Interviewer: What chemical problem does this site pose?

Designer: The target is an SGNH hydrolase-type esterase domain-containing protein from Cryobacterium. Its helical face mixes nonpolar patches with charged side chains, mostly positive, so a binder must cover the former while accommodating the latter. All structures and outcomes here are model predictions, with no binding measured.

Interviewer: The target sequence is: MSESVVFLGDGLSADARWEERLSELEVRTLGVCGDTTDEVIGRLDAVIEIDPGAVVLQVGTNDVGWNRSDEYIVRNIETILCTLRKELRGTRMIVQSVPPRELEYAPVIRSVNRHLRQFAPTVKARYLDLWPVLAAPDGSLGAEWSTDRLHLTEAGYVVWLGELRPMLAESLEHPLLAPAVSRNPA

The starting 66-residue minibinder is: MTDEERNARFLEAFDEVLDTLDPAEAIELFDRFRARYAAASSGSGSYGYWSDEDIELLERLVFEEQ

Here is the predicted structure of the unmutated complex.
């Protein structure tokens, strides 16, 4: 079975180097710096044409930066998910929470993420919550993961990978990504 | 019936919605259930579960509006 995985999103996806971090898989990155949910909607035909084994979605950070409402962002992400579910019935989907960023955006981001968590099962998507590992107690992006409260450091992406890898392995039923019974590297 | 079985039935009915409605219409249908969903937004990680009443309502809407 093909292990092809499309990473769909914005600059956080583009900067992640998922192809290198998950080199045992056939990864395609369709992340574009600065993209909002509107731009991602405009690229769904490219994802559908690939017909991947999985799609991993990360989008909404830039919408928040443009002060779009939570309702607007949620509706667009739901449109992305429903379109992909309708057109790609065999494809596994993981939707990731919008990560924390500057503190002022925490309320709108929390609202978006609550709705995404509720909606994702409806389209048979898994929901990956990044907040437990990336957020500071006040809801901002933790200083250990970012120098500008938006872009992630290498350490931030390593922590993100730690959360993503087991969920992706489970979704693909791929033993190379699943935790081994024993974790004794020589 | 377990909560997981209830949720599975809800998800199957929503697949039939997606077969017949465009994404915007499907989302509007889902909106009718959004306020009914037990939503503890405390970050506990637990899935919400659909009640028998929610499943019956969705199945009625799917078959009666088709």
């Amino acid at each position: 079975m093909s292990e092809s995985v499309v990473f769909l999103g914005d600059g956080l996806s583009a900067d992640a180097r998922w192809e290198e971090r998950l080199s045992e898989l056939e990864v395609r990155t369709l992340g574009v710096c600065g993209d909002t949910t509107d731009e991602v909607i405009g690229r769904l035909d490219a994802v559908i044409e690939i017909d991947p084994g999985a799609v991993v979605l990360q989008v909404g950070t830039n919408d928040v930066g443009w002060n779009r409402s939570d309702e607007y962002i949620v509706r667009n992400i739901e449109t992305i998910l429903c379109t992909l579910r309708k057109e790609l019935r065999g494809t596994r989907m993981i939707v990731q929470s919008v990560p924390p960023r500057e503190l002022e955006y925490a309320p709108v981001i929390r609202s978006v993420n609550r709705h995404l968590r509720q909606f994702a099962p409806t389209v048979k998507a898994r929901y990956l919550d990044l907040w437990p590992v990336l957020a500071a107690p006040d809801g901002s992006l933790g200083a250990e993961w970012s120098t500008d409260r938006l872009h992630l450091t290498e350490a931030g992406y390593v922590v993100w990978l730690g959360e993503l890898r087991p969920m992706l392995a489970e979704s693909l039923e791929h033993p190379l990504l699943a935790p081994a019974v024993s974790r004794n590297p020589a | 019936m377990t909560d997981e079985e209830r949720n599975a039935r809800f998800l199957e009915a929503f697949d039939e919605v997606l077969d017949t409605l465009d994404p915007a219409e499907a989302i509007e249908l889902f909106d009718r259930f959004r306020a009914r969903y037990a939503a503890a937004s405390s970050g506990s990680g637990s899935y919400g579960y659909w009640s028998d009443e929610d499943i019956e309502l969705l199945e009625r809407l799917v078959f009666e509006e088709q």

What happens with Asp15Met in the binder's first helix and Phe30Tyr in its second?

Designer: The design ranks higher and becomes the parent, the basis for further swaps. Asp15 forms salt bridges with the target's Arg85 and Lys124, whereas Met15 lies against Arg85 and Val123. Tyr30 keeps phenylalanine's contacts with target Phe119 and Thr122. Nonpolar contact may outweigh exposed ion pairs, but neither swap is isolated.

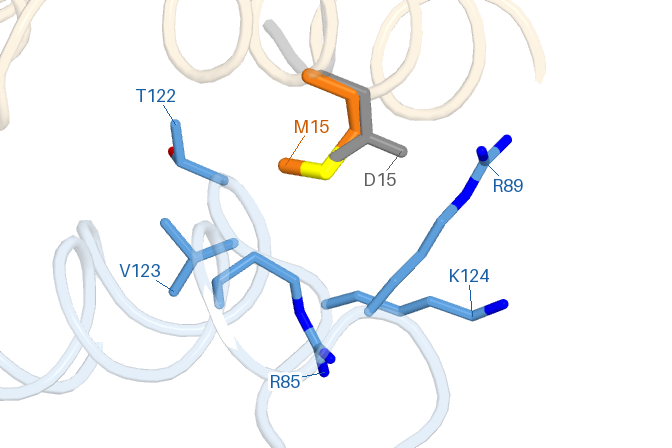
Asp15Met near target Arg85, Val123 and Lys124, with the old side chain gray, the new orange and target residues blue. The close-ups each come from a single predicted structure, whose polar contacts are dashed; the description keeps to bonds found in a majority of the models.

Interviewer: And Asp19Ser with Leu21Val, around the end of the first helix?

Designer: The calculation favors them, and both carry forward. In the parent, both residues only graze target Lys86. Ser19 remains peripheral, while Val21 hydrogen-bonds to Lys86 through the backbone, so any benefit may come from how the turn sits.

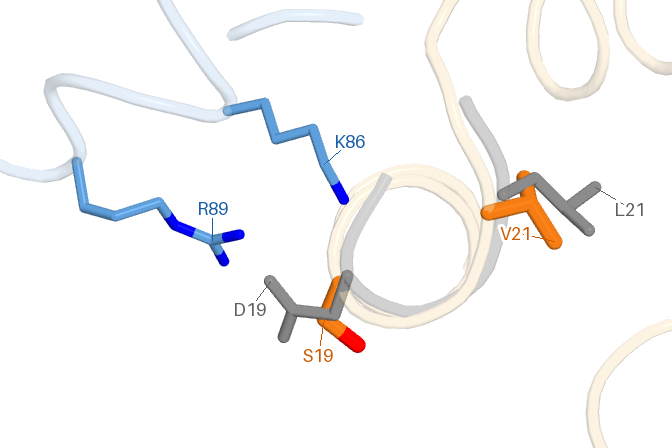
Asp19Ser and Leu21Val with target Lys86 and Arg89.

Interviewer: What about Leu18His, Ala24Lys and Arg34Met, across both helices?

Designer: That design ranks far lower, and the model cannot place it reliably. In the parent, Leu18 rests against target Cys82 and Arg85, Ala24 skims Arg75, and Arg34 pairs with Glu78. Polar histidine at a nonpolar contact and the removal of that salt bridge are both plausible causes.

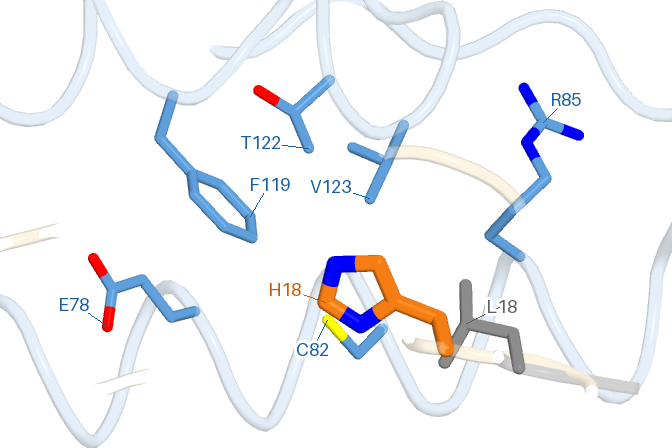
Leu18His laid onto the parent's pose, near target Cys82, Arg85 and Val123.

Interviewer: How do Glu4Ala, Phe10Leu and Val21Ile fare?

Designer: They are strongly disfavored, and the binder docks differently. Position 4 loses a faint contact with the target's tail, Leu10 touches target Thr122 as Phe10 does, and Ile21 lacks the backbone bond to Lys86. With the whole pose changed, no single swap can be blamed.

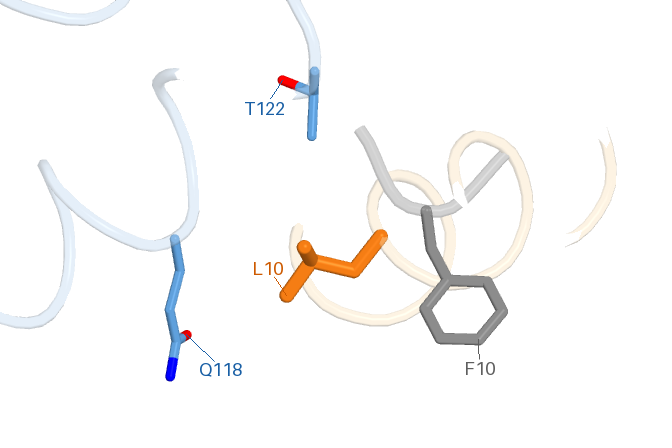
Phe10Leu with target Gln118 and Thr122, the old binder laid onto the new pose.

Interviewer: Suppose we take Leu11Val, Val17Ala and Ala38Ile.

Designer: This ranks higher and is the new parent. In the first helix, Val11 touches target Thr122 and Lys124, where leucine touches Val123 and Lys124. Positions 17 and 38 make no lasting target contact before or after. Binder Leu18 and Ser19 gain contacts with Lys86, and Tyr30 hydrogen-bonds to Gln118, suggesting that the helices settle more snugly.

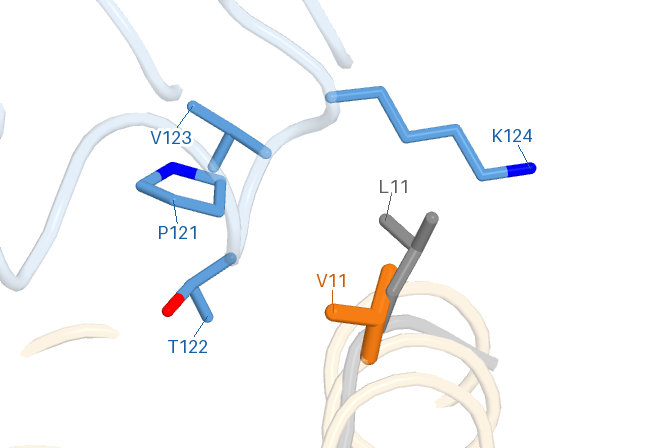
Leu11Val beside target Thr122, Val123 and Lys124.

Interviewer: What of Phe10Tyr, Ile27Val and Tyr37Asp?

Designer: The design ranks far lower, with a shifted pose. Tyr10 adds a hydrogen bond to target Thr122, but Val27 retains only Glu78 from isoleucine's contacts with Arg75, Glu78, Thr79 and Cys82. In the loop, Asp37 gives up tyrosine's contact with Gln118. An added hydrogen bond does not guarantee a better interface.

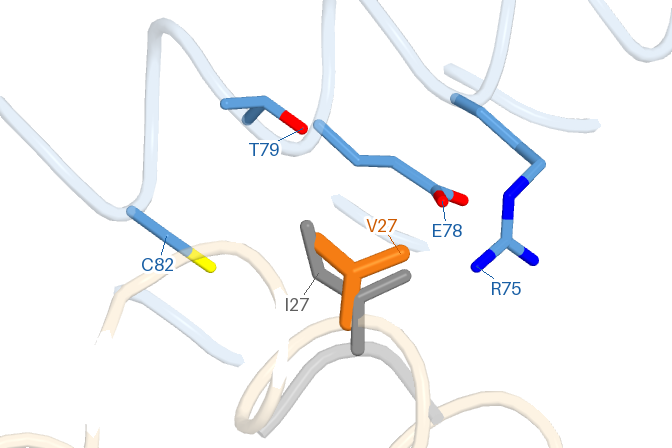
Ile27Val with target Arg75, Glu78, Thr79 and Cys82.

Interviewer: And Arg34Glu alone, in the second helix?

Designer: The calculation disfavors it. Arg34 forms a salt bridge with target Glu78 and leans on His115. Glu34 hydrogen-bonds to His115 and keeps the backbone bond to Gln118, but the salt bridge is gone, which probably explains the cost.

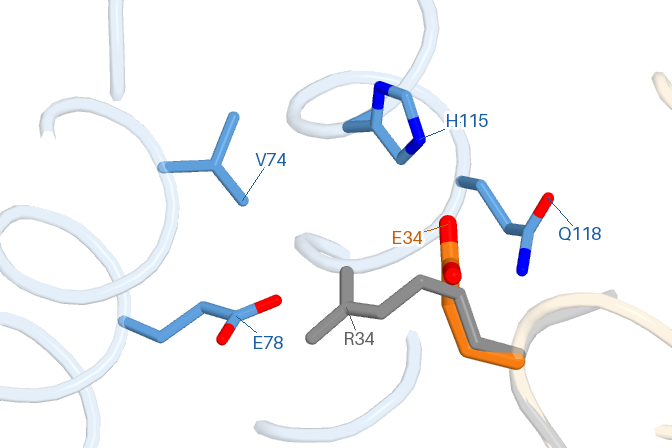
Arg34Glu near target Glu78, His115 and Gln118.

Interviewer: How about Pro23Ser and Ala24Glu, where that helix begins?

Designer: They rank much lower. Pro23 nestles against target Cys82, Thr83 and Lys86, whereas Ser23 hydrogen-bonds to Glu154 instead. Position 24 stays clear of the target, and binder Leu18 and Ser19 lose contacts with Lys86. Proline's rigid, nonpolar ring may seat this corner, though the glutamate could also contribute.

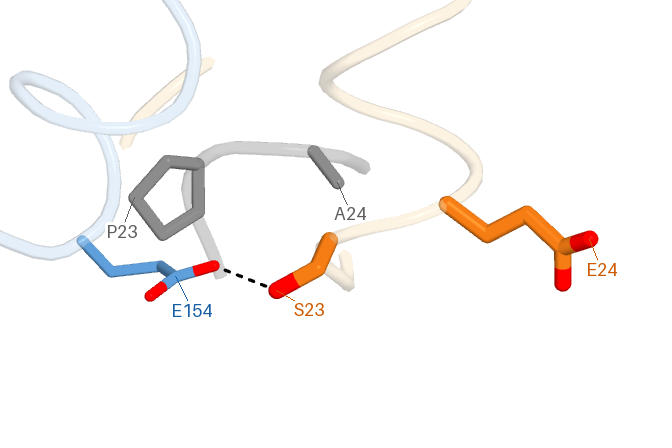
Pro23Ser and Ala24Glu with target Glu154, the old binder laid onto the new pose.

Interviewer: What does Arg34Met do by itself?

Designer: It ranks lower. Methionine touches target Gln118 but loses arginine's contacts with Glu78 and His115, and binder Tyr30 and Tyr37 lose theirs with Gln118. Since a neutral residue also falls short, the positive charge itself seems useful.

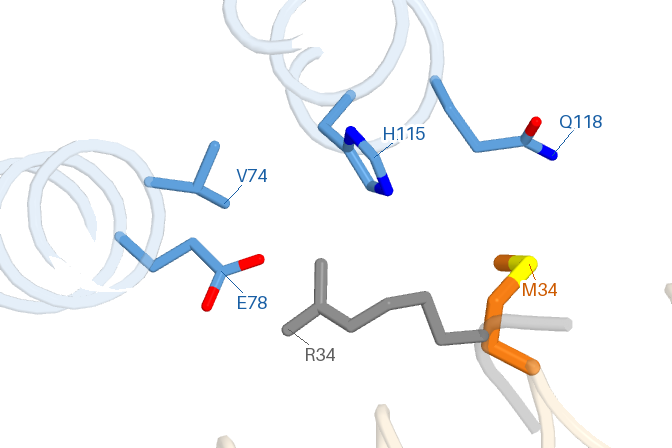
Arg34Met near target Glu78, His115 and Gln118.

Interviewer: And Phe14Glu, Ile27Arg and Arg34Glu together?

Designer: The calculation heavily disfavors them and finds no dependable placement. The parent's Phe14, in the first helix, covers target Cys82, Phe119, Thr122 and Val123, where a carboxylate would probably be poorly solvated. Arg27 would bring positive charge near Arg75, and Glu34 is already costly alone.

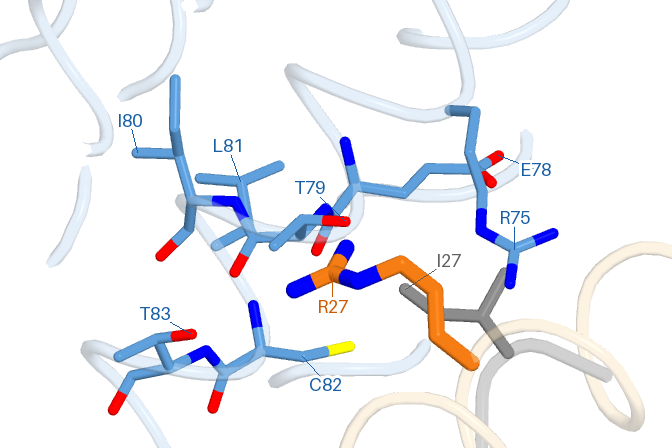
Ile27Arg laid onto the parent's pose, near target Arg75, Glu78, Thr79 and Cys82.

Interviewer: What about Ser46Ile, in the binder's long loop?

Designer: It ranks higher and joins the parent. Serine brushes target Arg117, while isoleucine has no persistent target contact. Neighboring Tyr47 trades target Pro121 for Gln118. The loop may be repositioned, but the contacts do not really explain the gain.

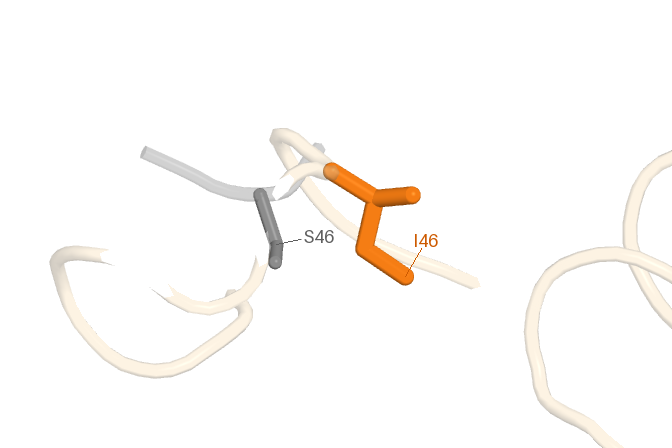
Ser46Ile, with no target residue close enough to draw.

Interviewer: How do Val11Ala, Thr20Glu and Arg34Leu compare?

Designer: They rank below the parent. Ala11 keeps target Thr122 but loses Lys124, and position 20 just grazes Lys86 either way. Leu34 lacks the Glu78 salt bridge and scarcely reaches His115 or Gln118. That fits the other replacements of Arg34, although its share here is uncertain.

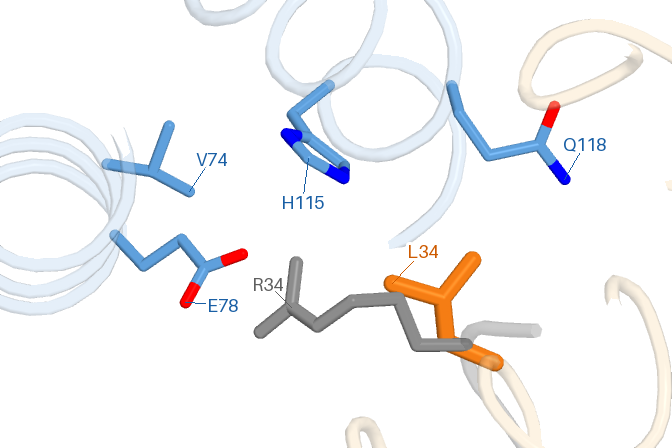
Arg34Leu near target Glu78, His115 and Gln118.

Interviewer: And Ile27Val on its own?

Designer: The ranking is essentially unchanged, so the parent keeps isoleucine. Valine still meets target Arg75, Glu78 and Thr79, giving up Cys82. The earlier large drop therefore probably involves Phe10Tyr, Tyr37Asp or the combination.

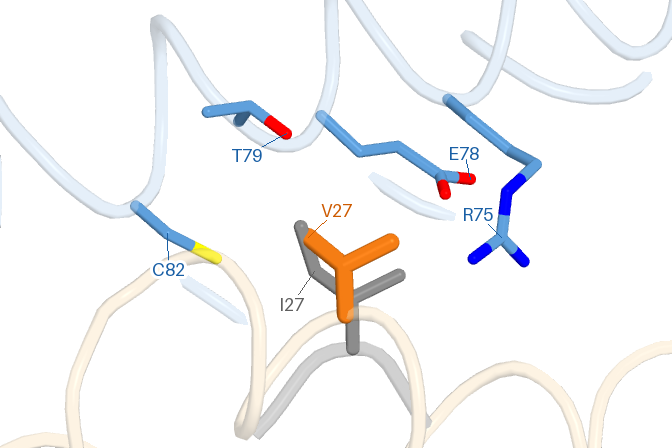
Ile27Val beside target Arg75, Glu78, Thr79 and Cys82.

Interviewer: What happens with Met15Leu and Tyr37Arg?

Designer: The pair is disfavored. Leu15 keeps target Arg85 but exchanges Val123 for Lys124. Arg37 touches Gln118 as tyrosine does, yet binder Tyr30 and Arg34 lose their hydrogen bonds to it. Tyr37 may help organize that cluster, though either swap could be responsible.

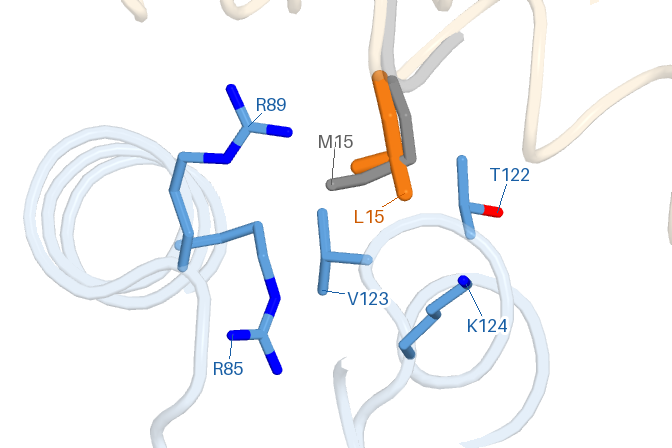
Met15Leu with target Arg85, Val123 and Lys124.

Interviewer: What about Val21Tyr, in the turn between the helices?

Designer: It ranks about level, and valine stays. Both residues make the backbone hydrogen bond to target Lys86, which may be why a much larger side chain is tolerated.

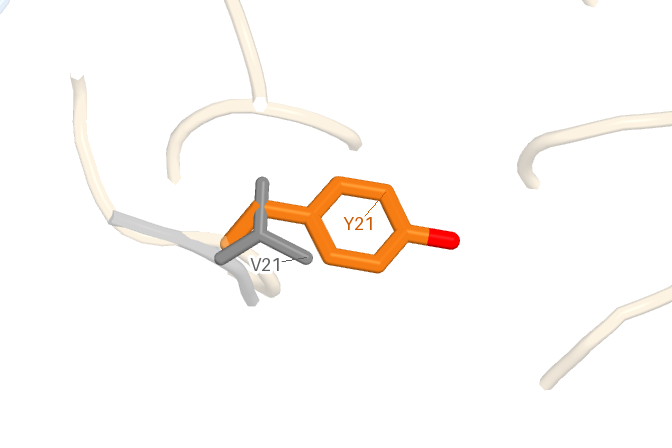
Val21Tyr, with no target residue near enough to show.

Interviewer: And Ser19Thr with Tyr30Thr?

Designer: The design ranks far lower. Thr19 loses serine's backbone bond to target Lys86. Thr30 still touches Phe119 but loses Thr122 and the hydrogen bond to Gln118. Threonine is probably too short to replace the ring, and its branching can strain a helix, but the swaps cannot be separated.

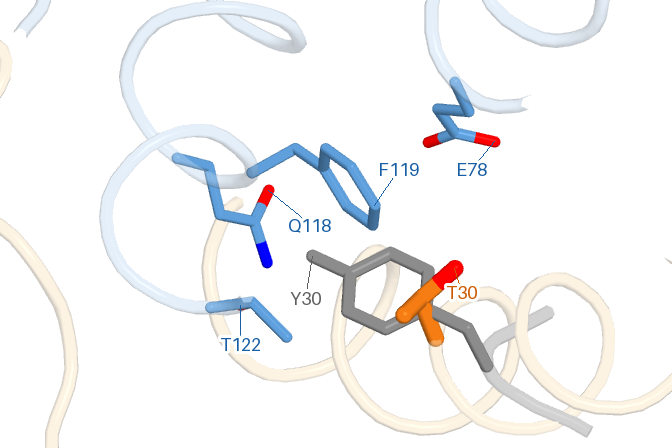
Tyr30Thr near target Gln118, Phe119 and Thr122.

Interviewer: How do Phe10Arg and Phe14Trp fare?

Designer: They are strongly disfavored, leaving no credible docked arrangement. The parent's Phe10 lies against target Thr122, and Phe14 fills the patch around Phe119 and Val123. Tryptophan may be too bulky there, or arginine may disrupt the neighboring nonpolar contact.

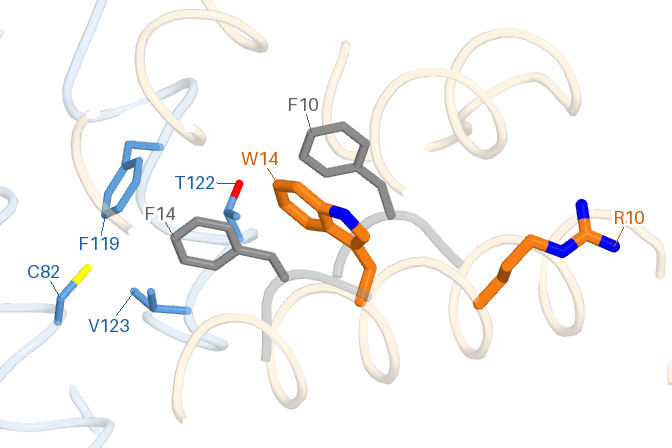
Phe14Trp and Phe10Arg laid onto the parent's pose, near target Cys82, Phe119, Thr122 and Val123.

Interviewer: Which design comes out best overall?

Designer: The one carrying Leu11Val, Asp15Met, Val17Ala, Asp19Ser, Leu21Val, Phe30Tyr, Ala38Ile and Ser46Ile. It ranks far above the start, with a confidently predicted interface.

Its sequence is: MTDEERNARFVEAFMEALSTVDPAEAIELYDRFRARYIAASSGSGIYGYWSDEDIELLERLVFEEQ

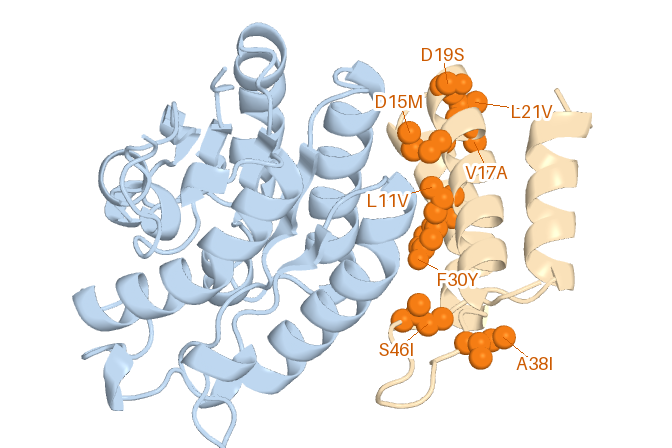
The final complex, with the target pale blue, the binder pale orange and side chains differing from the start as orange spheres.

Interviewer: So what does this target want from a binder?

Designer: The predictions favor a nonpolar center over the target's Cys82, Phe119, Thr122 and Val123, supplied by binder Phe10, Val11, Phe14, Met15, Leu18 and Tyr30. Pro23 and either isoleucine or valine at 27 extend that cover, while the turn makes backbone hydrogen bonds to target Lys86. At the edge, they favor Arg34 opposite target Glu78, with Tyr30, Tyr37 and Tyr47 around Gln118.

They argue against replacing Arg34 with acidic or nonpolar residues. They also disfavor designs that put charge or polarity into the center, enlarge Phe14, shrink Tyr30 or remove Pro23, although those lessons come from combined swaps and are less certain.